# Antibody variants against a helical site on an Actinomycetes nucleotidyltransferase family protein

A phenylalanine near the start of a helix marks this site on a nucleotidyltransferase family protein from Actinomycetes. Both chains of the starting antibody Fv gather around its ring, and charged target residues lie close by. All structures and binding outcomes described here are computed, and none comes from an experiment.

Target sequence: MPALAPRRSVEARALIEEHRDELEAVLRRYRASNARVFGSVVRGEATTTSDLDLLVELSEPLSLFELARLERDLSMILEVGVDVVPDSGLRHTVRARALAETVPL

Starting design: VH: QVQLVQSGAEVKKPGASVKVSCKASGYTFTNYSINWVRQATGQGLEWMGWIYAKNGDTGYAQKFQGRVTMTRNTSISTAYMELSSLRSEDTAVYYCARDIDRYRAGKFAYWGQGTTVTVSS VL: QSVLTQPPSVSAAPGQKVTISCSGSSSNIGYGRVSWYQQLPGTAPKLLIYDNSKRPSGIPDRFSGSKSGTSATLGITGLQTGDEADYYCGTLDLSEEVTVVFGGGTKLTVL

Here is the predicted structure of the unmutated complex.
Amino acid sequence: MPALAPRRSVEARALIEEHRDELEAVLRRYRASNARVFGSVVRGEATTTSDLDLLVELSEPLSLFELARLERDLSMILEVGVDVVPDSGLRHTVRARALAETVPL
Amino acid sequence: QVQLVQSGAEVKKPGASVKVSCKASGYTFTNYSINWVRQATGQGLEWMGWIYAKNGDTGYAQKFQGRVTMTRNTSISTAYMELSSLRSEDTAVYYCARDIDRYRAGKFAYWGQGTTVTVSS
Amino acid sequence: QSVLTQPPSVSAAPGQKVTISCSGSSSNIGYGRVSWYQQLPGTAPKLLIYDNSKRPSGIPDRFSGSKSGTSATLGITGLQTGDEADYYCGTLDLSEEVTVVFGGGTKLTVL
């Protein structure tokens, strides 16, 4: 399955492990749980400008402005762009495929 | 088809308050925020704030903090913006707007028709 | 005084192309995603471009958007007289609170 240089995927996981406590603290502040990585980083297709895609469960729905703040807080920790998608936001026919590729944070 | 229909034009004196309504239809009202944007005659767009319909949480632009109150009534799918201590420079068209999707904020695909508020002595 | 800077006006002949720039900072365009709005006289703004380069359904592909660094560009090809309007860029600003900021607007004249 590797289509792109694996260095980016390895860097993302290393950065997550290095900062795990901080990331989990931010996620907890927003009551976000079950964070999972998907998209180009998981598929080995990420570039140096690719965002890290996270799928999360929210116990209470967040406004889009609160999601933007969560994304910023995570991006500041990881020094890469972070896209946060709530489970409820996966509405398309591709939902099953997206969920099948997720990797726990 | 998403629609946002606003209340009619208002004429106010300085020091008064105005409350503009925005009735939503064609979508699940509680799934989105309603944003308020105003535009003075011949001027640009100015964002005022948002209200999340599900829980009533708000965020206001600093310029309006202390003068604006945004509320909603979920039983009739209606958002409200109230601006107090009106001045002549508050004369503008006031719009409500909704984001295109639930992915990211600030992508206003749906707009009300606008409510003209005139503040004059 | 707008947080995002746009030229106040641009013009071109029918059938030609034009670009409209939008300059910001790292806390807005540099970080966020840019939207573009068309406002015909007497009407509410209409979303032309979102997420830097995506078009909503119904927007023809002669409208395009791009972003580089802290600047964004709206491109319009095959200009028509019906394209005369004011154009605004908009994005989130994340410097303190999460807010929405707009450019000052660009008036497009089709001559």

Numbering is sequential along each chain, which makes the phenylalanine target F65. Antibody residues are labelled heavy or light, and unlabelled residues belong to the target.

## 1. Heavy S33D

Heavy S33D places a carboxylate in CDR-H1, where serine only grazes S63. Predicted binding is stronger, and the edit is carried forward. The aspartate hydrogen-bonds to the backbone of L64, while heavy Y103 gains contacts with G89 and R91. L64 begins a helix, where free backbone NH groups probably welcome a negative charge.

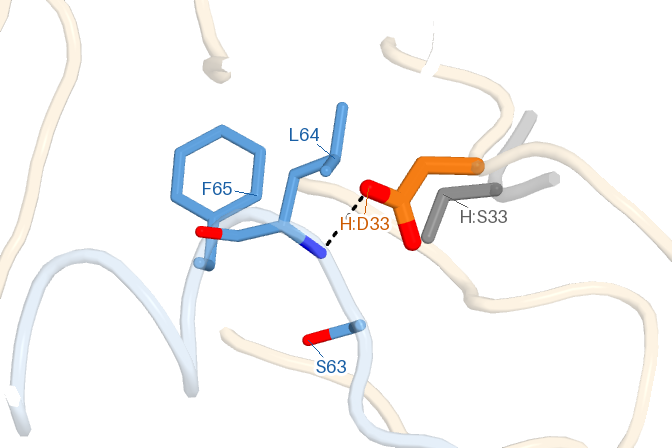
Heavy S33D is shown with the old side chain in gray, the new one in orange and target S63, L64 and F65 in blue. The close-ups each come from a single predicted structure, whose polar contacts are dashed; the discussion ignores those that don't recur across predictions.

## 2. Heavy D33I

Heavy D33I exchanges the aspartate bonded to the L64 backbone for a branched hydrocarbon. Predicted affinity falls sharply, and aspartate stays. No reliable bound arrangement emerges, plausibly because isoleucine covers a polar backbone group without offering a hydrogen bond.

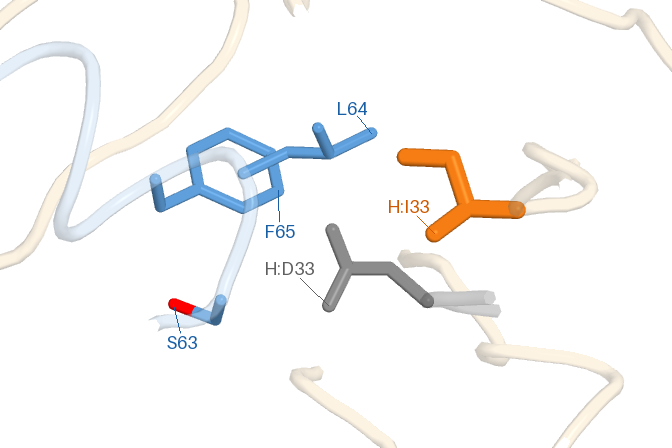
Heavy D33I is shown beside target S63, L64 and F65.

## 3. Heavy R102P

In CDR-H3, heavy R102P replaces an arginine that makes glancing contact with L64 and S88. The edit is predicted to be strongly deleterious and is dropped. The complex cannot be modelled with confidence. Since the arginine touches so little, proline's restricted backbone may be distorting the loop.

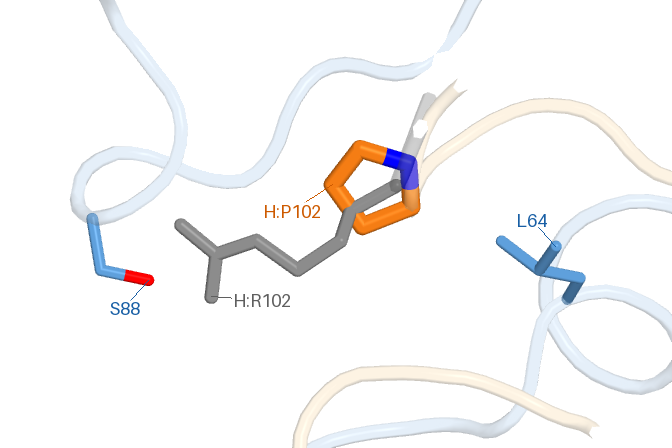
Heavy R102P appears with target L64 and S88.

## 4. Heavy Y103L + light V98N

This variant shortens heavy Y103, which rests against G89 and R91 and bonds to their backbones. It also puts a polar amide in place of light V98, a CDR-L3 residue nestled against F65, A68 and R69. Predicted binding is much weaker, and neither edit is kept. The antibody's placement becomes uncertain. Burying asparagine beside F65 could be costly, but the two effects are not separated.

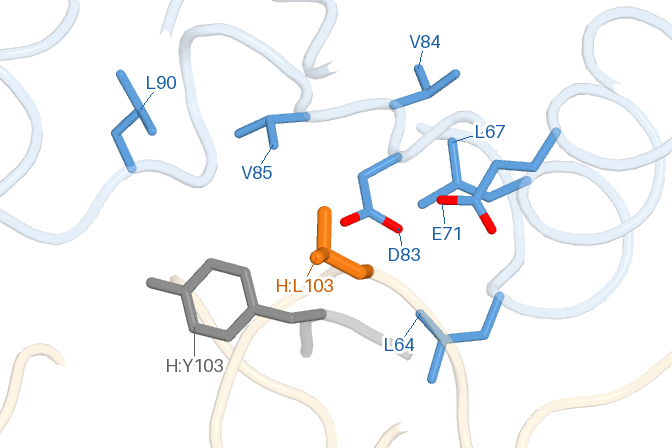
Heavy Y103L is drawn with target residues including L64, L67, E71 and D83.

## 5. Heavy D33L + light Y31T

Heavy D33L removes the carboxylate bonded to L64, and light Y31T trims a CDR-L1 tyrosine that brushes S75. The pair is expected to hurt badly and is set aside. There is no dependable structure to inspect. The result resembles that of isoleucine at heavy position 33, although the light edit may contribute.

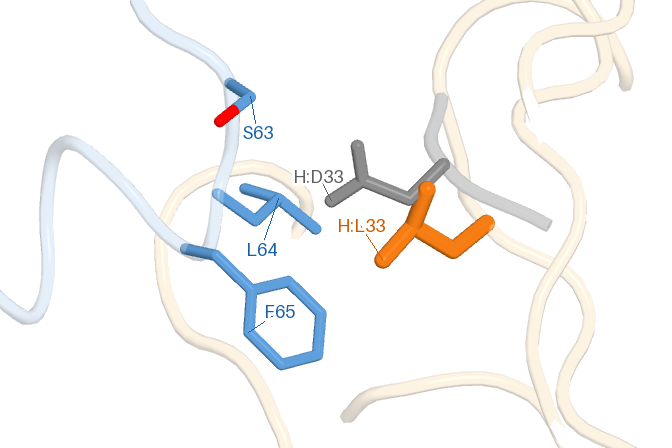
Heavy D33L appears beside target S63, L64 and F65.

## 6. Heavy Y103F + light E96L

Heavy Y103F takes the hydroxyl from the tyrosine touching G89 and R91. Light E96L replaces a CDR-L3 glutamate whose backbone bonds to R72. Together they are predicted to be neutral, and the best design so far stands. Phenylalanine gives up the tyrosine's contacts and merely skims L64, while leucine keeps the backbone bond. Neither original side chain appears essential.

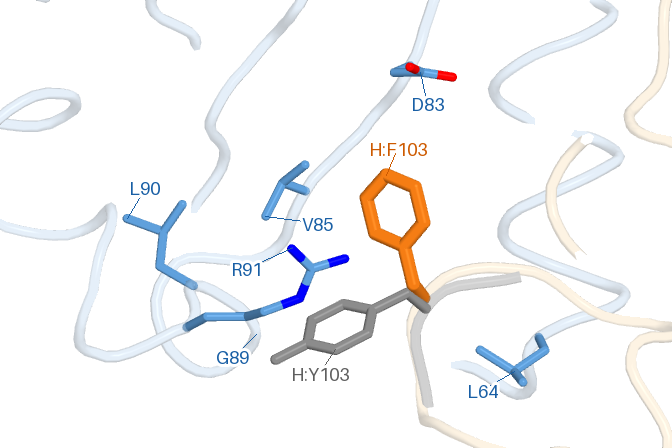
Heavy Y103F is shown with target residues including L64, G89 and R91.

## 7. Light E97D

Light E97D shortens an acidic CDR-L3 side chain that has only marginal contact with R69 in the best design so far. Predicted affinity rises, and the edit is retained. Aspartate forms a salt bridge with R69, although heavy Y103 loses its packing against G89 and light R33 its salt bridge with D51. The shorter side chain may hold its charge more steadily beside the arginine.

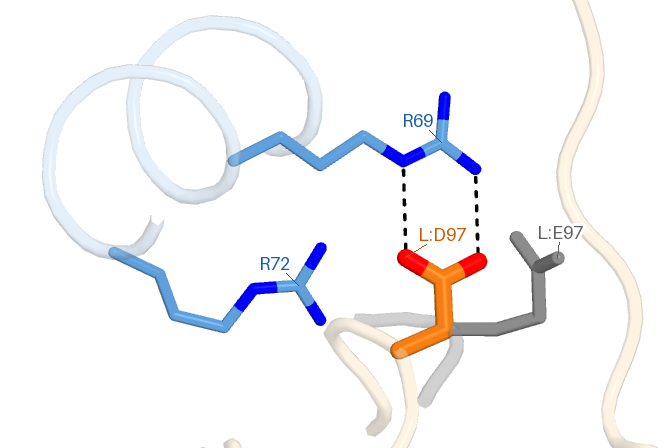
Light E97D is drawn with target R69 and R72.

## 8. Heavy K54Y + heavy D57L

Both edits lie in CDR-H2, where heavy K54 leans on P61 and heavy D57 sits near the similarly charged E66. The combination is predicted to be beneficial, and both are carried forward. Tyrosine keeps the P61 contact, and leucine lies against E66, which heavy W50 no longer packs against. Relief of charge repulsion and an aromatic ring over proline are both plausible reasons, but neither edit can take the credit alone.

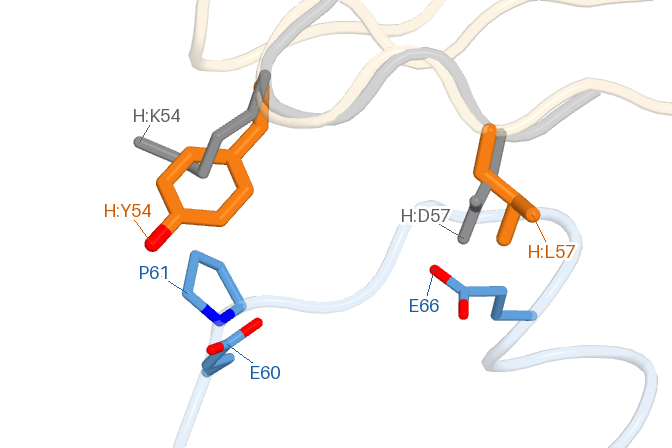
Heavy K54Y + heavy D57L is shown with target E60, P61 and E66.

## 9. Heavy D33S

Heavy D33S restores the starting serine where aspartate touches S63 and bonds to the L64 backbone. Predicted binding is weaker, so aspartate remains. Serine keeps only a faint contact with S63, and it probably lacks the reach and charge to engage the end of the helix.

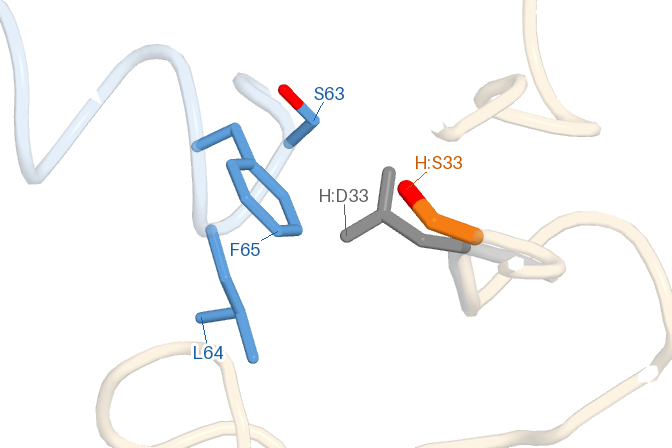
Heavy D33S appears with target S63, L64 and F65.

## 10. Light L92T

Light L92T replaces a CDR-L3 leucine at the fringe of F65 and A68. Predicted affinity is essentially unchanged, and the edit is not adopted. Threonine makes no lasting target contact, while heavy D33 gains one with F65. The leucine seems to contribute little.

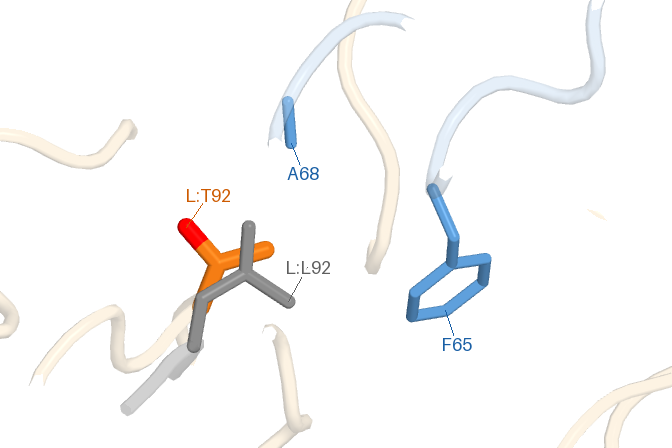
Light L92T is drawn beside target F65 and A68.

## 11. Heavy Y52G

Heavy Y52G removes a CDR-H2 ring that lies across P61, L62 and S63. The edit is expected to hurt and is discarded. Glycine has no persistent contact with the target, and a new hydrogen bond from heavy N55 to E66 apparently cannot replace the lost packing.

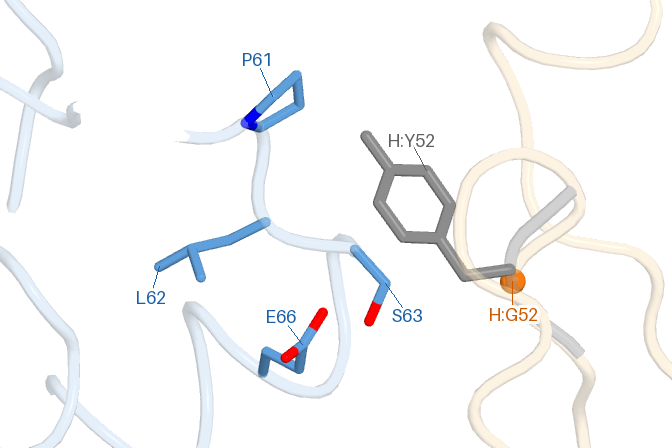
Heavy Y52G is shown with target P61, L62, S63 and E66.

## 12. Light E96L

Light E96L, now alone, changes the residue whose backbone bonds to R72. Predicted binding holds level, and glutamate stays. Leucine makes the same bond, as suits an interaction that uses the main chain.

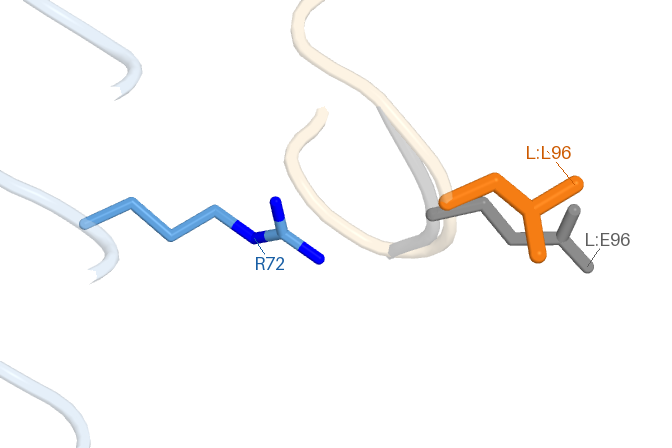
Light E96L appears beside target R72.

## 13. Heavy D33T

Heavy D33T puts a branched, hydroxyl-bearing side chain where aspartate meets S63 and the L64 backbone. Predicted affinity falls, and the edit is dropped. Threonine only brushes S63 and F65, though light L94 gains a backbone hydrogen bond to R72. As with serine, a neutral hydroxyl seems a poor substitute for the carboxylate.

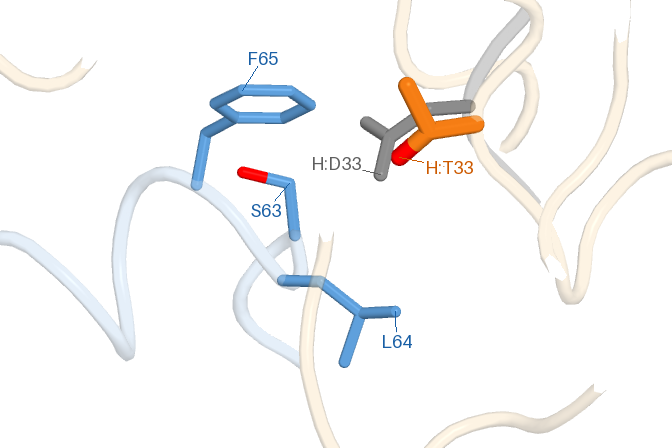
Heavy D33T is drawn with target S63, L64 and F65.

## 14. Light Y31Q

Light Y31Q replaces a tyrosine that now just reaches E71. The edit is predicted to be neutral and is not kept. Glutamine finds no stable partner on the target, suggesting that this position is peripheral.

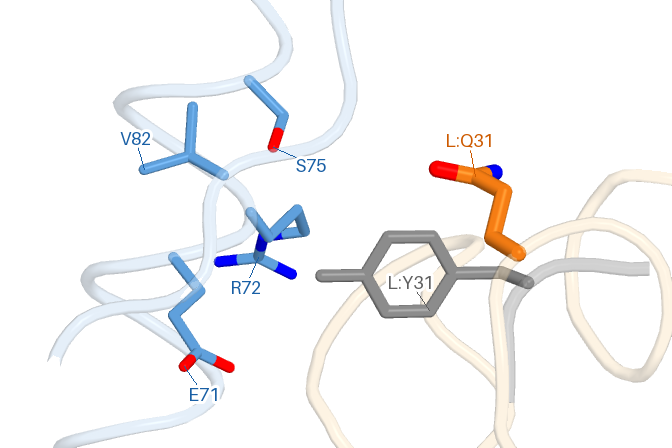
Light Y31Q is shown with target E71, R72, S75 and V82.

## 15. Heavy Y52H

Heavy Y52H substitutes a smaller, more polar ring for the tyrosine covering P61, L62 and S63. The change is predicted to be deleterious, and tyrosine remains. Histidine preserves that packing and bonds to the P61 backbone. Hydrogen bonds also appear from heavy D33 to S63 and from heavy N55 to E66, and heavy Y54 meets E60, while heavy L57 leaves E66. These contacts do not readily explain the outcome.

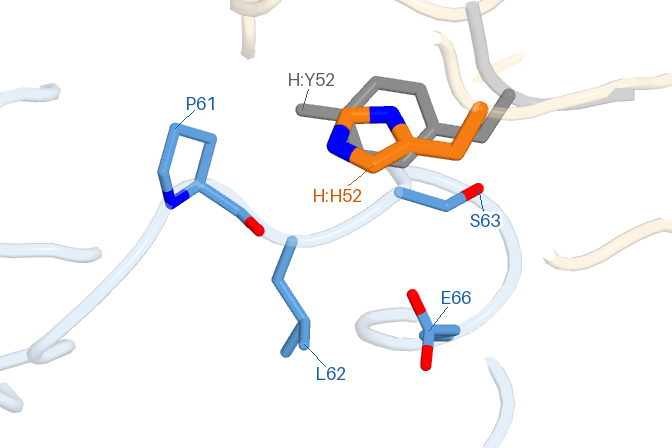
Heavy Y52H appears with target P61, L62, S63 and E66.

## 16. Heavy D99I + light D97K

Heavy D99I alters a CDR-H3 aspartate lying against L64, and light D97K reverses the charge paired with R69. Predicted affinity falls steeply, and both aspartates stay. No trustworthy model of the complex results. Lysine probably repels R69, and isoleucine may disturb CDR-H3, but their shares are unknown.

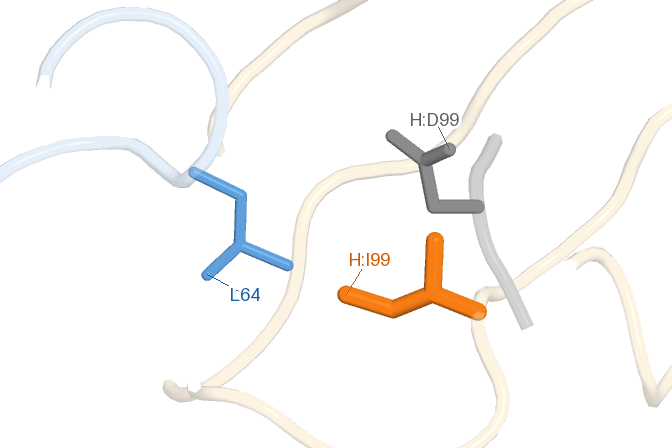
Heavy D99I is drawn beside target L64.

## 17. Heavy Y54W

Heavy Y54W enlarges the ring resting on P61. It is expected to make little difference, so tyrosine is retained. Tryptophan still covers P61 and adds a hydrogen bond to E60, which may offer little advantage over bonding to water.

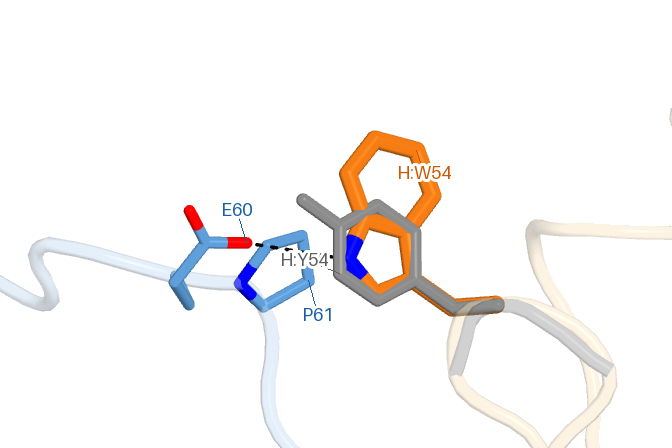
Heavy Y54W is shown with target E60 and P61.

## 18. Heavy Y103S

Heavy Y103S removes the tyrosine that lies against R91 and hydrogen-bonds to it. Predicted binding is about the same, and the best design so far is unchanged. Serine only grazes L64 and L67, so the R91 contact appears dispensable.

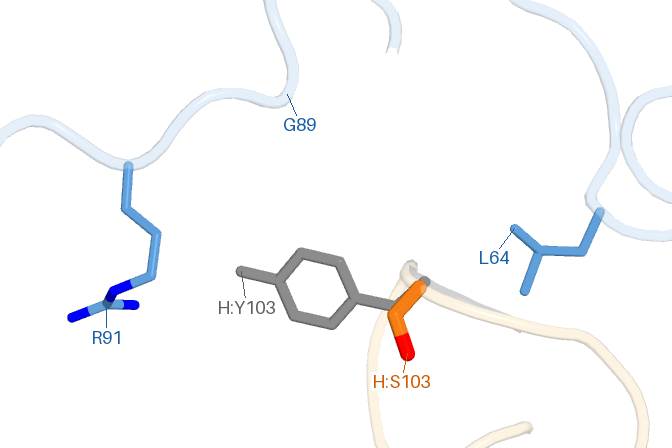
Heavy Y103S appears with target L64, G89 and R91.

## Final design and site preferences

The best design overall is variant 8, carrying heavy S33D + heavy K54Y + heavy D57L + light E97D. Its predicted binding is much stronger than that of the starting design, and its interface is modelled with moderate confidence.

Final design: VH: QVQLVQSGAEVKKPGASVKVSCKASGYTFTNYDINWVRQATGQGLEWMGWIYAYNGLTGYAQKFQGRVTMTRNTSISTAYMELSSLRSEDTAVYYCARDIDRYRAGKFAYWGQGTTVTVSS VL: QSVLTQPPSVSAAPGQKVTISCSGSSSNIGYGRVSWYQQLPGTAPKLLIYDNSKRPSGIPDRFSGSKSGTSATLGITGLQTGDEADYYCGTLDLSEDVTVVFGGGTKLTVL

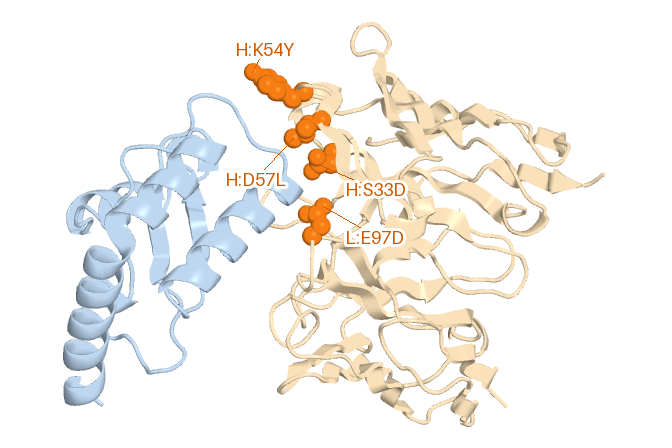
The final complex shows the target in pale blue, the antibody in pale orange and the side chains that differ from the start as orange spheres.

The predictions favor a largely hydrophobic enclosure for F65, flanked by well-placed charges. Heavy N35, W47, W50 and A105 and light V98 and V100 surround the ring, heavy D99 meets L64, and heavy R104 pairs with E71 and D83. None of these is edited alone, so their importance is inferred mainly from the modelled structure.

The clearest preferences are for aspartate at heavy position 33, facing the L64 backbone, aspartate at light position 97, facing R69, and tyrosine at heavy position 52, across P61 to S63. An aromatic residue at heavy position 54 and leucine at heavy position 57 are favored as a pair. Heavy position 103 and light positions 31, 92 and 96 each tolerate at least one quite different side chain.

The predictions argue against hydrophobic or small hydroxyl residues at heavy position 33, glycine or histidine at heavy position 52, and proline at heavy position 102. With less certainty, because the evidence comes from paired edits, they also discourage a positive charge facing R69, a polar replacement for light V98 and isoleucine at heavy position 99.